# A nanobody against a bacterial SMI1/KNR4 family protein

Target sequence: MKLTDLSPLTARHRHHALSFTFGDFRADPALESLQWPDDVLEQFLFDHGDNAAFVYDYGGLDLRDITWRLETIPTADFHGIPTGASDAGCIESFADNPVHWISVRPPEIGRRWEDHGTWLRPPILIDRRLLDPSDTGLQVVEGRTRVGVLLGRLREELYVASHHEAWVGHP

Starting nanobody, numbered sequentially rather than by an antibody scheme: QVQLQESGGGLVQPGGSLRLSCAASGSNLIFDEMGWYRQAPGKQRELVAAITFVGVTFYADSVKGRFTISRDNAKNTVYLQMNSLKPEDTAVYYCTAFVEDIRAYYWGQGTQVTVSS

Backbone model:
Amino acid sequence: MKLTDLSPLTARHRHHALSFTFGDFRADPALESLQWPDDVLEQFLFDHGDNAAFVYDYGGLDLRDITWRLETIPTADFHGIPTGASDAGCIESFADNPVHWISVRPPEIGRRWEDHGTWLRPPILIDRRLLDPSDTGLQVVEGRTRVGVLLGRLREELYVASHHEAWVGHP
Amino acid sequence: QVQLQESGGGLVQPGGSLRLSCAASGSNLIFDEMGWYRQAPGKQRELVAAITFVGVTFYADSVKGRFTISRDNAKNTVYLQMNSLKPEDTAVYYCTAFVEDIRAYYWGQGTQVTVSS
Repeated sequence: MKLTDLSPLTARHRHHALSFTFGDFRADPALESLQWPDDVLEQFLFDHGDNAAFVYDYGGLDLRDITWRLETIPTADFHGIPTGASDAGCIESFADNPVHWISVRPPEIGRRWEDHGTWLRPPILIDRRLLDPSDTGLQVVEGRTRVGVLLGRLREELYVASHHEAWVGHP
Repeated sequence: QVQLQESGGGLVQPGGSLRLSCAASGSNLIFDEMGWYRQAPGKQRELVAAITFVGVTFYADSVKGRFTISRDNAKNTVYLQMNSLKPEDTAVYYCTAFVEDIRAYYWGQGTQVTVSS
């Protein structure tokens, strides 16, 4: 099952945003065979599944081949971490002014960074072998803003934790 | 309360050009993907073009090479330059945006483009 096979379901969020909730999405029988964590279903499929750029990067993934684990990732592993082609340069752009990008979000985001040196909601990473068996390492699928802020805070010598939670998709 | 306001639609002869604009108002939010959809009478709304925050672009095959999408992040505005217009481009053009932090899609009210001799 590929992301594009879910197009009728993912399109409902864009075209019925006022009435079609994540709860409605999650309850759809098409998703029962995935056994994905709710947070991954929401951030990956519900939020982005109808975005042209996201479908370009991830439309060919076999969603049933992915095993998700919530992992703790060292800060150093985010340096130079790749994204999909649609997100090229995004992390760098958000790293340029992390204080601004935090300030435009709900206040609990800023408090989390100040108190714990990390993001509130774990981003979504995948093992790049899911995209091409000859590739190595991890790729950011969702959370370019969060990773950008992390790297920007390091550059400005602001508090950053040594490790960060992330959802990691494995083959 | 995010609002998207389109402008620049109108009547144009085949082969002509129009430039659509869409400004997002009331926001200090990050607009990740912005784009244009269109809907002709009796047809489903279809993607025309999309652009990411960092400027990566996507086009429907029917408009590739004739239409150019661009954005000004400082103004939260997306543009659609439409060249070599054809009668089949006649539709209401809708601006759309996705705001990642609140996980919400937004639509403009639409602007009519009519290509007719």

All structures and changes in binding described here are computed predictions, not measurements.

## CDR2 and CDR3

Binding after F58M is predicted to be weaker than in the starting design, which stays the incumbent. In the binder's CDR2, F58 lies against target A52, A53 and Y56. Methionine keeps the alanines but loses the tyrosine, and binder E33 loses its hydrogen bond to the backbone of target A53. The slim, flexible side chain probably covers this patch less well.

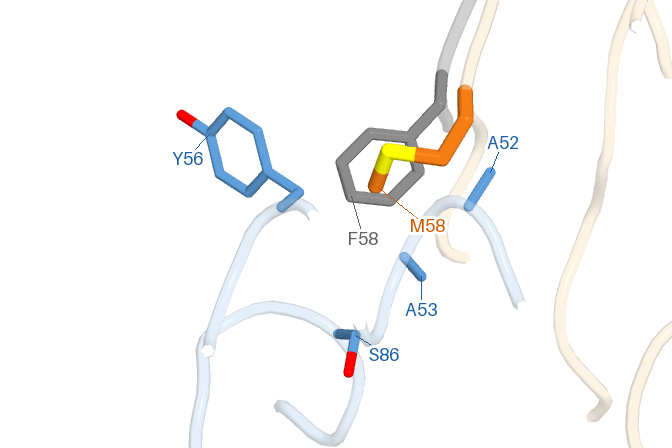
F58M beside target A52, A53, Y56 and S86, with the old side chain gray, the new one orange and target residues blue. Each close-up shows one of several predicted models, with close polar atoms joined by dashes; the description keeps to bonds found in a majority of the models.

D101N is likely a large improvement in binding, and it becomes the incumbent. In CDR3, the aspartate forms a salt bridge with target R105. Asparagine still rests against that arginine and adds a hydrogen bond to the backbone of target V104, while binder E100 takes over the salt bridge. An amide can donate a hydrogen bond where a carboxylate cannot, so the loop seems to gain a backbone anchor without giving up its charge pairing.

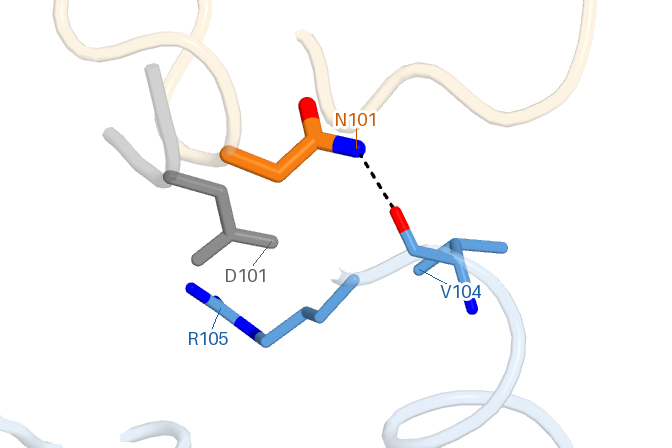
D101N with target V104 and R105.

Predicted affinity following R103H falls sharply relative to the incumbent, and the edit is dropped. R103, also in CDR3, forms salt bridges with target E42 and D47, despite lying near the positive target R121. Histidine is shorter and mostly neutral, so it may hold this acidic pair poorly here. The variant has no reliable modelled placement to test that idea against.

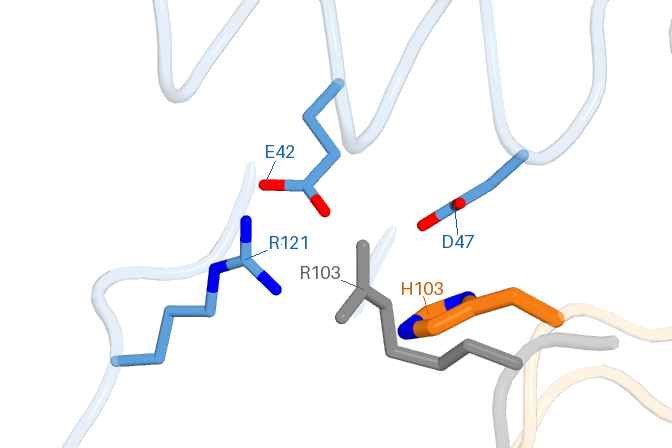
R103H with target E42, D47 and R121.

T52I+F58I+N101L is predicted to weaken affinity greatly and is not kept. In the incumbent, T52 grazes target A53 and S86, F58 covers target A52, A53 and Y56, and N101 bonds to the backbone of target V104. Leucine cannot make that side-chain hydrogen bond, but the complex is too uncertain to apportion the loss among the edits.

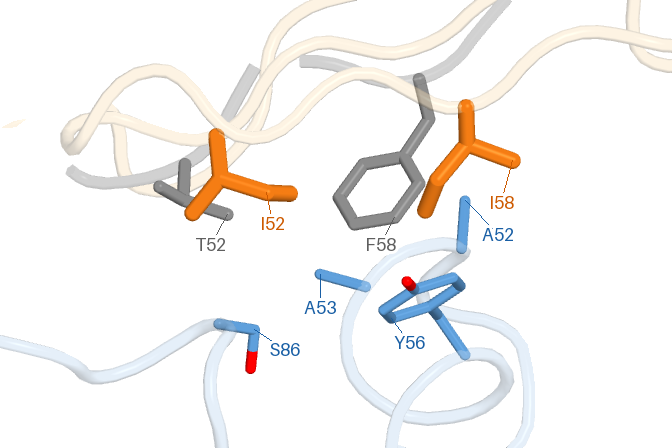
F58I and T52I with target A52, A53, Y56 and S86.

Modelled engagement of the target by A50L+V54F+F98Y wanes steeply, so the incumbent stands. In CDR2, A50 only brushes target A52 and V54 meets target C90, while F98 in CDR3 lies against target D47 and H48. Every edit adds bulk, which makes crowding plausible, though no dependable structure emerges to locate a clash.

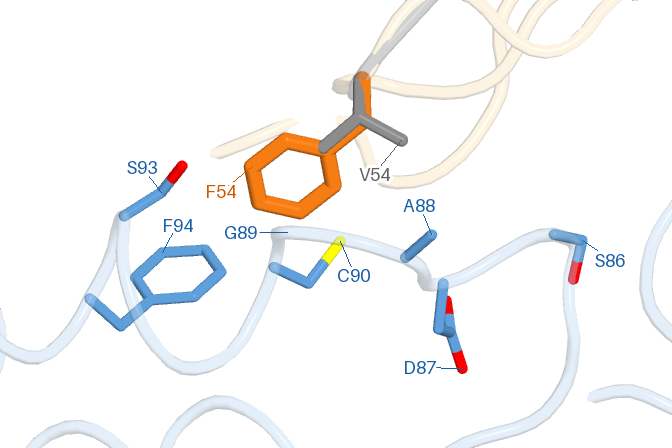
V54F, with the variant overlaid on the earlier design's pose, among target S86, D87, C90, S93 and F94.

## The CDRs around target Y56 and R14

For L29F+V56F+R103H, the prediction is enhanced binding, and all three edits pass into the incumbent. Position 29 in CDR1 makes no lasting target contact with either side chain. V56 in CDR2 touches only target S86, whereas F56 also reaches target Y56. H103 replaces the salt bridges to target E42 and D47 with a hydrogen bond and close contact to D47, and the repulsion from target R121 disappears. Nearby, binder T52 bonds to the backbone of target S86.

The new aromatic contact is a plausible contributor, but this design isolates no single edit. Since R103H fares badly alone, its effect evidently depends on the edits that accompany it.

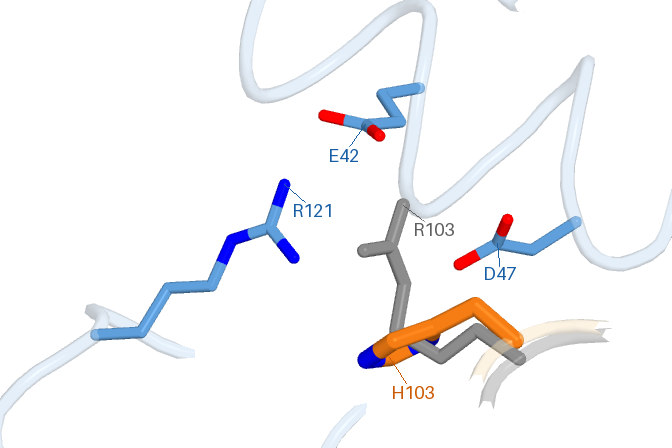
R103H, as part of L29F+V56F+R103H, with target E42, D47 and R121.

Binding after E33Y is expected to be weaker, and the glutamate stays. E33, in CDR1, forms a salt bridge with target R14 and hydrogen bonds to the backbone of target A52 and A53. Tyrosine still touches target N51 and A52 but makes none of those polar links. Binder Y37 and T96 also lose their hydrogen bonds to R14, which suggests that the carboxylate organizes a wider network around that arginine.

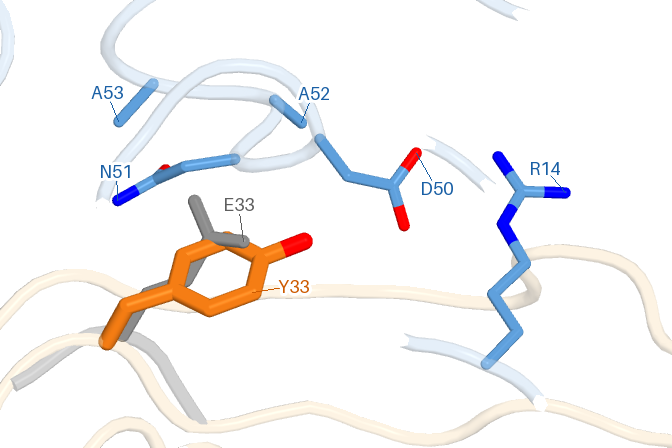
E33Y with target R14, N51, A52 and A53.

S27H+A50Y+Y105V is likely a major setback for binding and is discarded. Binder S27 and A50 merely skim target V104 and A52, respectively. Y105 in CDR3 does much more, lying against target H13, R14 and N51 and hydrogen bonding to N51 and the backbone of D47. Valine has neither the reach nor the hydroxyl for that role. The variant cannot be placed with confidence, however, and the other edits may share the cost.

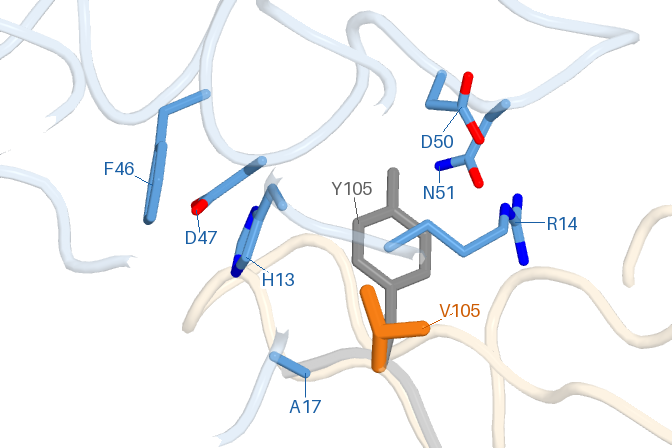
Y105V, with the variant superposed on the earlier design's pose, near target H13, R14, D47 and N51.

Computed affinity following I30S+F56W+Y105N is far below the incumbent's, and none of the edits is kept. I30 in CDR1 spans target F94, W101 and V104, while serine retains only W101. Tryptophan at binder position 56 adds target A52 and A53 to the existing contacts with Y56 and S86. N105 only grazes the residues that the tyrosine holds, and binder T96 loses its bond to target R14. The broader CDR2 contact apparently cannot offset the losses elsewhere.

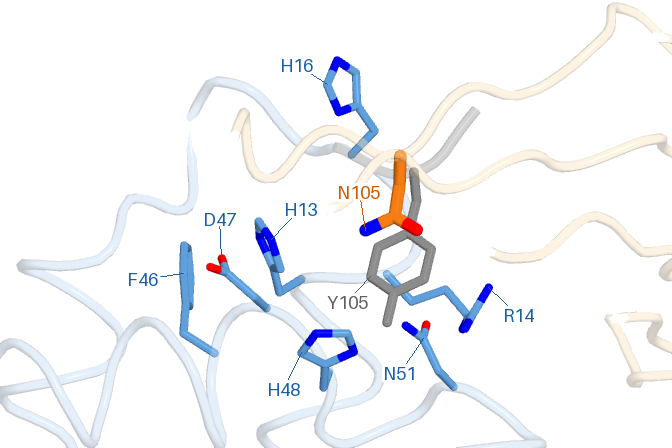
Y105N with target H13, R14, D47 and N51.

F56L+A104T+Y105S is predicted to weaken affinity severely, leaving the incumbent in place. The edits remove the ring that meets target Y56 and S86, enlarge a CDR3 residue that just reaches target H13, and strip away the tyrosine beside target R14 and N51. No trustworthy complex is obtained. Each design that shrinks binder Y105 does badly, which points to its importance, although each carries other edits too.

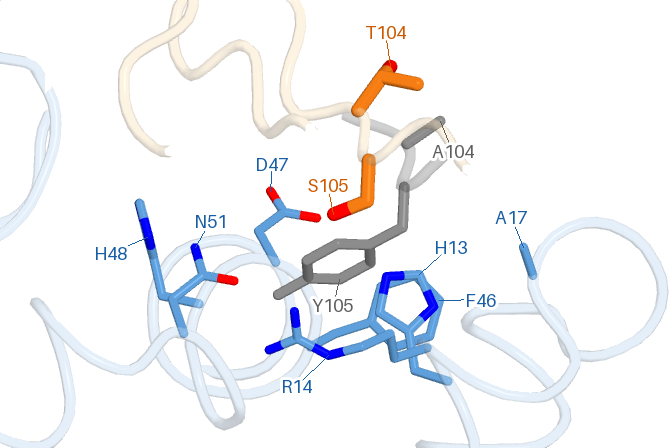
Y105S and A104T with target H13, R14, A17, D47 and N51.

## CDR1 and CDR2 near target F94

Predicted engagement by D32R+A50V+F53Y wanes, and the design is set aside. D32 in CDR1 pairs with target R144 while sitting near the like-charged target D87. Arginine reverses this arrangement, pairing with target D87 and E142 and bonding to H48, but facing the positive charge of R144. V50 makes only glancing contact, much as alanine does. Y53 in CDR2 keeps the phenylalanine's contact with target F94 and adds W101, while binder I30 loses F94. The new salt bridges may not repay the repulsion and lost packing, but the edits cannot be separated.

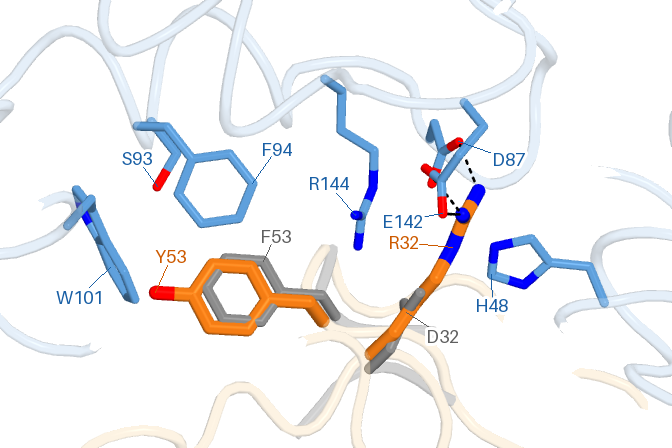
D32R and F53Y with target H48, D87, F94, W101, E142 and R144.

For F53S, the model calls for greatly reduced binding, so the phenylalanine stays. Its ring rests against target F94, and a small polar serine would probably leave that hydrophobic surface uncovered. The variant's position on the target is unresolved, but this single edit ties the loss to binder position 53.

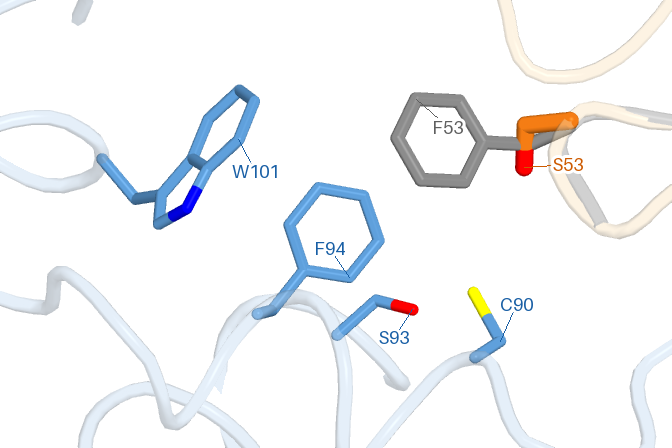
F53S, with the variant laid over the earlier design's pose, near target C90, S93, F94 and W101.

## The patches at target D47 and Y56

Binding after F98N is predicted to be about the same, and the incumbent is unchanged. Binder F98 lies against target D47 and H48. Asparagine instead bonds to the backbone of D47 and touches target N51, while binder H103 gains a hydrogen bond to target R121. At this polar patch, hydrogen bonding seems able to stand in for ring contact.

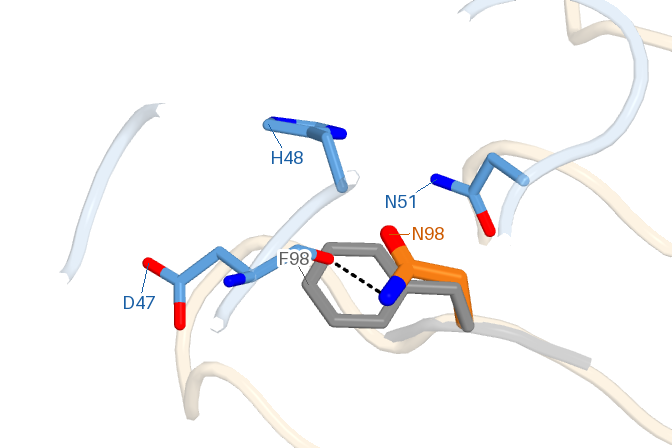
F98N with target D47, H48 and N51.

F58L is likely an improvement in binding and joins the incumbent. With F56 now nearby, binder F58 touches only target A52, whereas leucine reaches A52, A53 and Y56. Binder F98 also gains contact with target N51, although Y105 loses its hydrogen bond there. A compact, branched side chain may fit better beside the ring at position 56. Methionine and isoleucine appear only in designs with V56, so their poorer results are not a direct comparison.

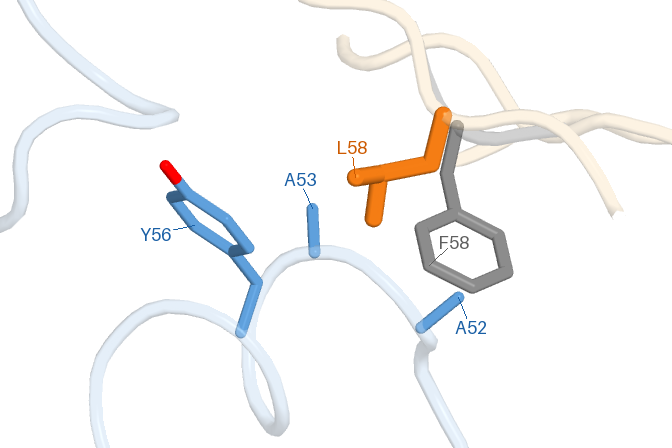
F58L with target A52, A53 and Y56.

Predicted affinity following I30T+F98N+A104S roughly matches the incumbent's, so the edits are not adopted. T30 makes only light contact with target W101, V104 and R105, giving up the isoleucine's hold on F94, W101 and V104. N98 trades ring contacts for hydrogen bonds to target N51 and the backbone of D47. S104 brushes target H13 and A17, where alanine has no steady contact. Binder E100 gains a salt bridge with target R144, while Y105 loses its links to target D47 and N51. These gains and losses may cancel.

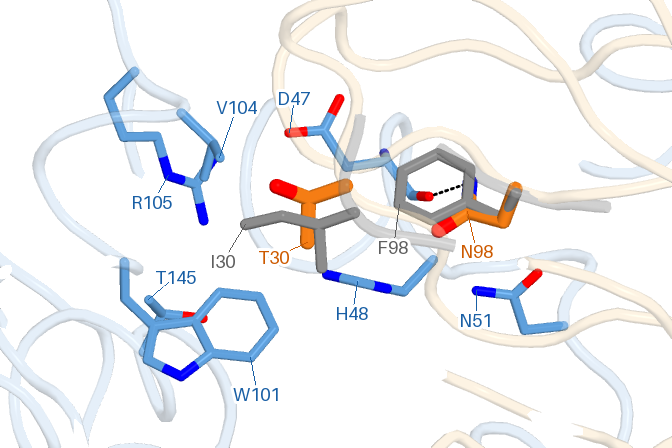
F98N and I30T with target D47, H48, N51, W101, V104 and R105.

F56K is predicted to weaken affinity substantially and is rejected. Lysine keeps the contact with target S86 but loses target Y56, and it finds no salt bridge in return. This single edit supports the inference that the binder's ring at position 56 is valuable.

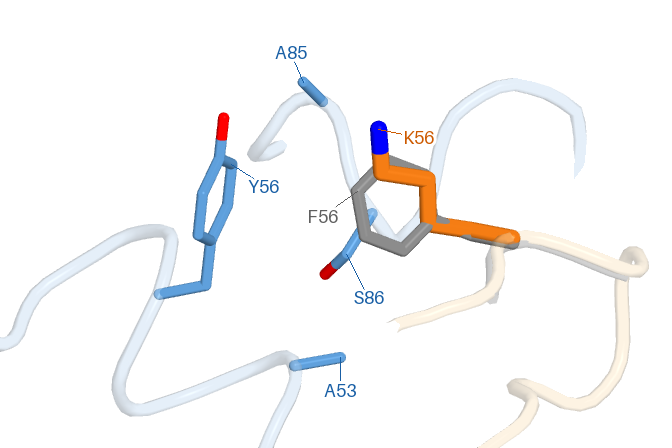
F56K with target A53, Y56, A85 and S86.

## What the target wants from a binder

The best design overall is L29F+V56F+F58L+D101N+R103H, with a confidently modelled interface and much stronger predicted binding than the start.

Final sequence: QVQLQESGGGLVQPGGSLRLSCAASGSNFIFDEMGWYRQAPGKQRELVAAITFVGFTLYADSVKGRFTISRDNAKNTVYLQMNSLKPEDTAVYYCTAFVENIHAYYWGQGTQVTVSS

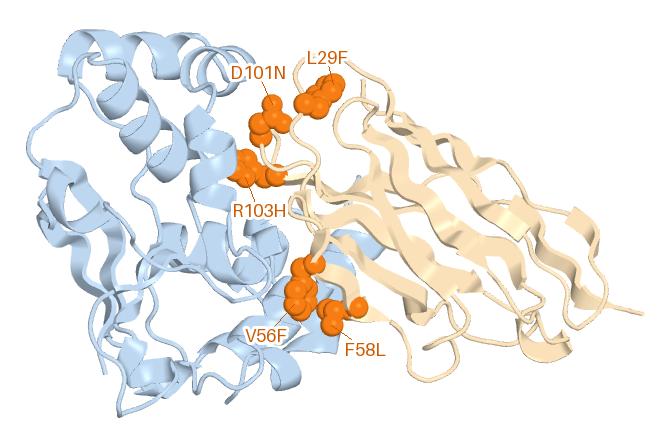
The whole final complex, with the target pale blue, the binder pale orange and side chains that differ from the start as orange spheres.

The predictions favor hydrophobic coverage from the binder's CDR2: an aromatic ring at 53 against target F94, another at 56 against target Y56 and S86, and leucine at 58 over target A52, A53 and Y56.

They also favor precise polar contacts. Binder E33 supplies the acid for target R14, supported by Y37 and T96. Position 101 does best as an amide that bonds to the backbone of target V104, leaving binder E100 to pair with target R105. Binder Y105 appears to need its size beside target H13, R14 and N51, though that evidence comes from combined edits.

Binder position 98 tolerates phenylalanine or asparagine, and position 30 accepts threonine in combination with other edits. H103 suits target D47 alongside L29F+V56F, but not without them.

The predictions argue against serine at binder position 53, lysine at 56 and replacing the acid at 33 with tyrosine. Shrinking Y105 and enlarging A50 also look risky, as both occur only in combinations predicted to bind less well.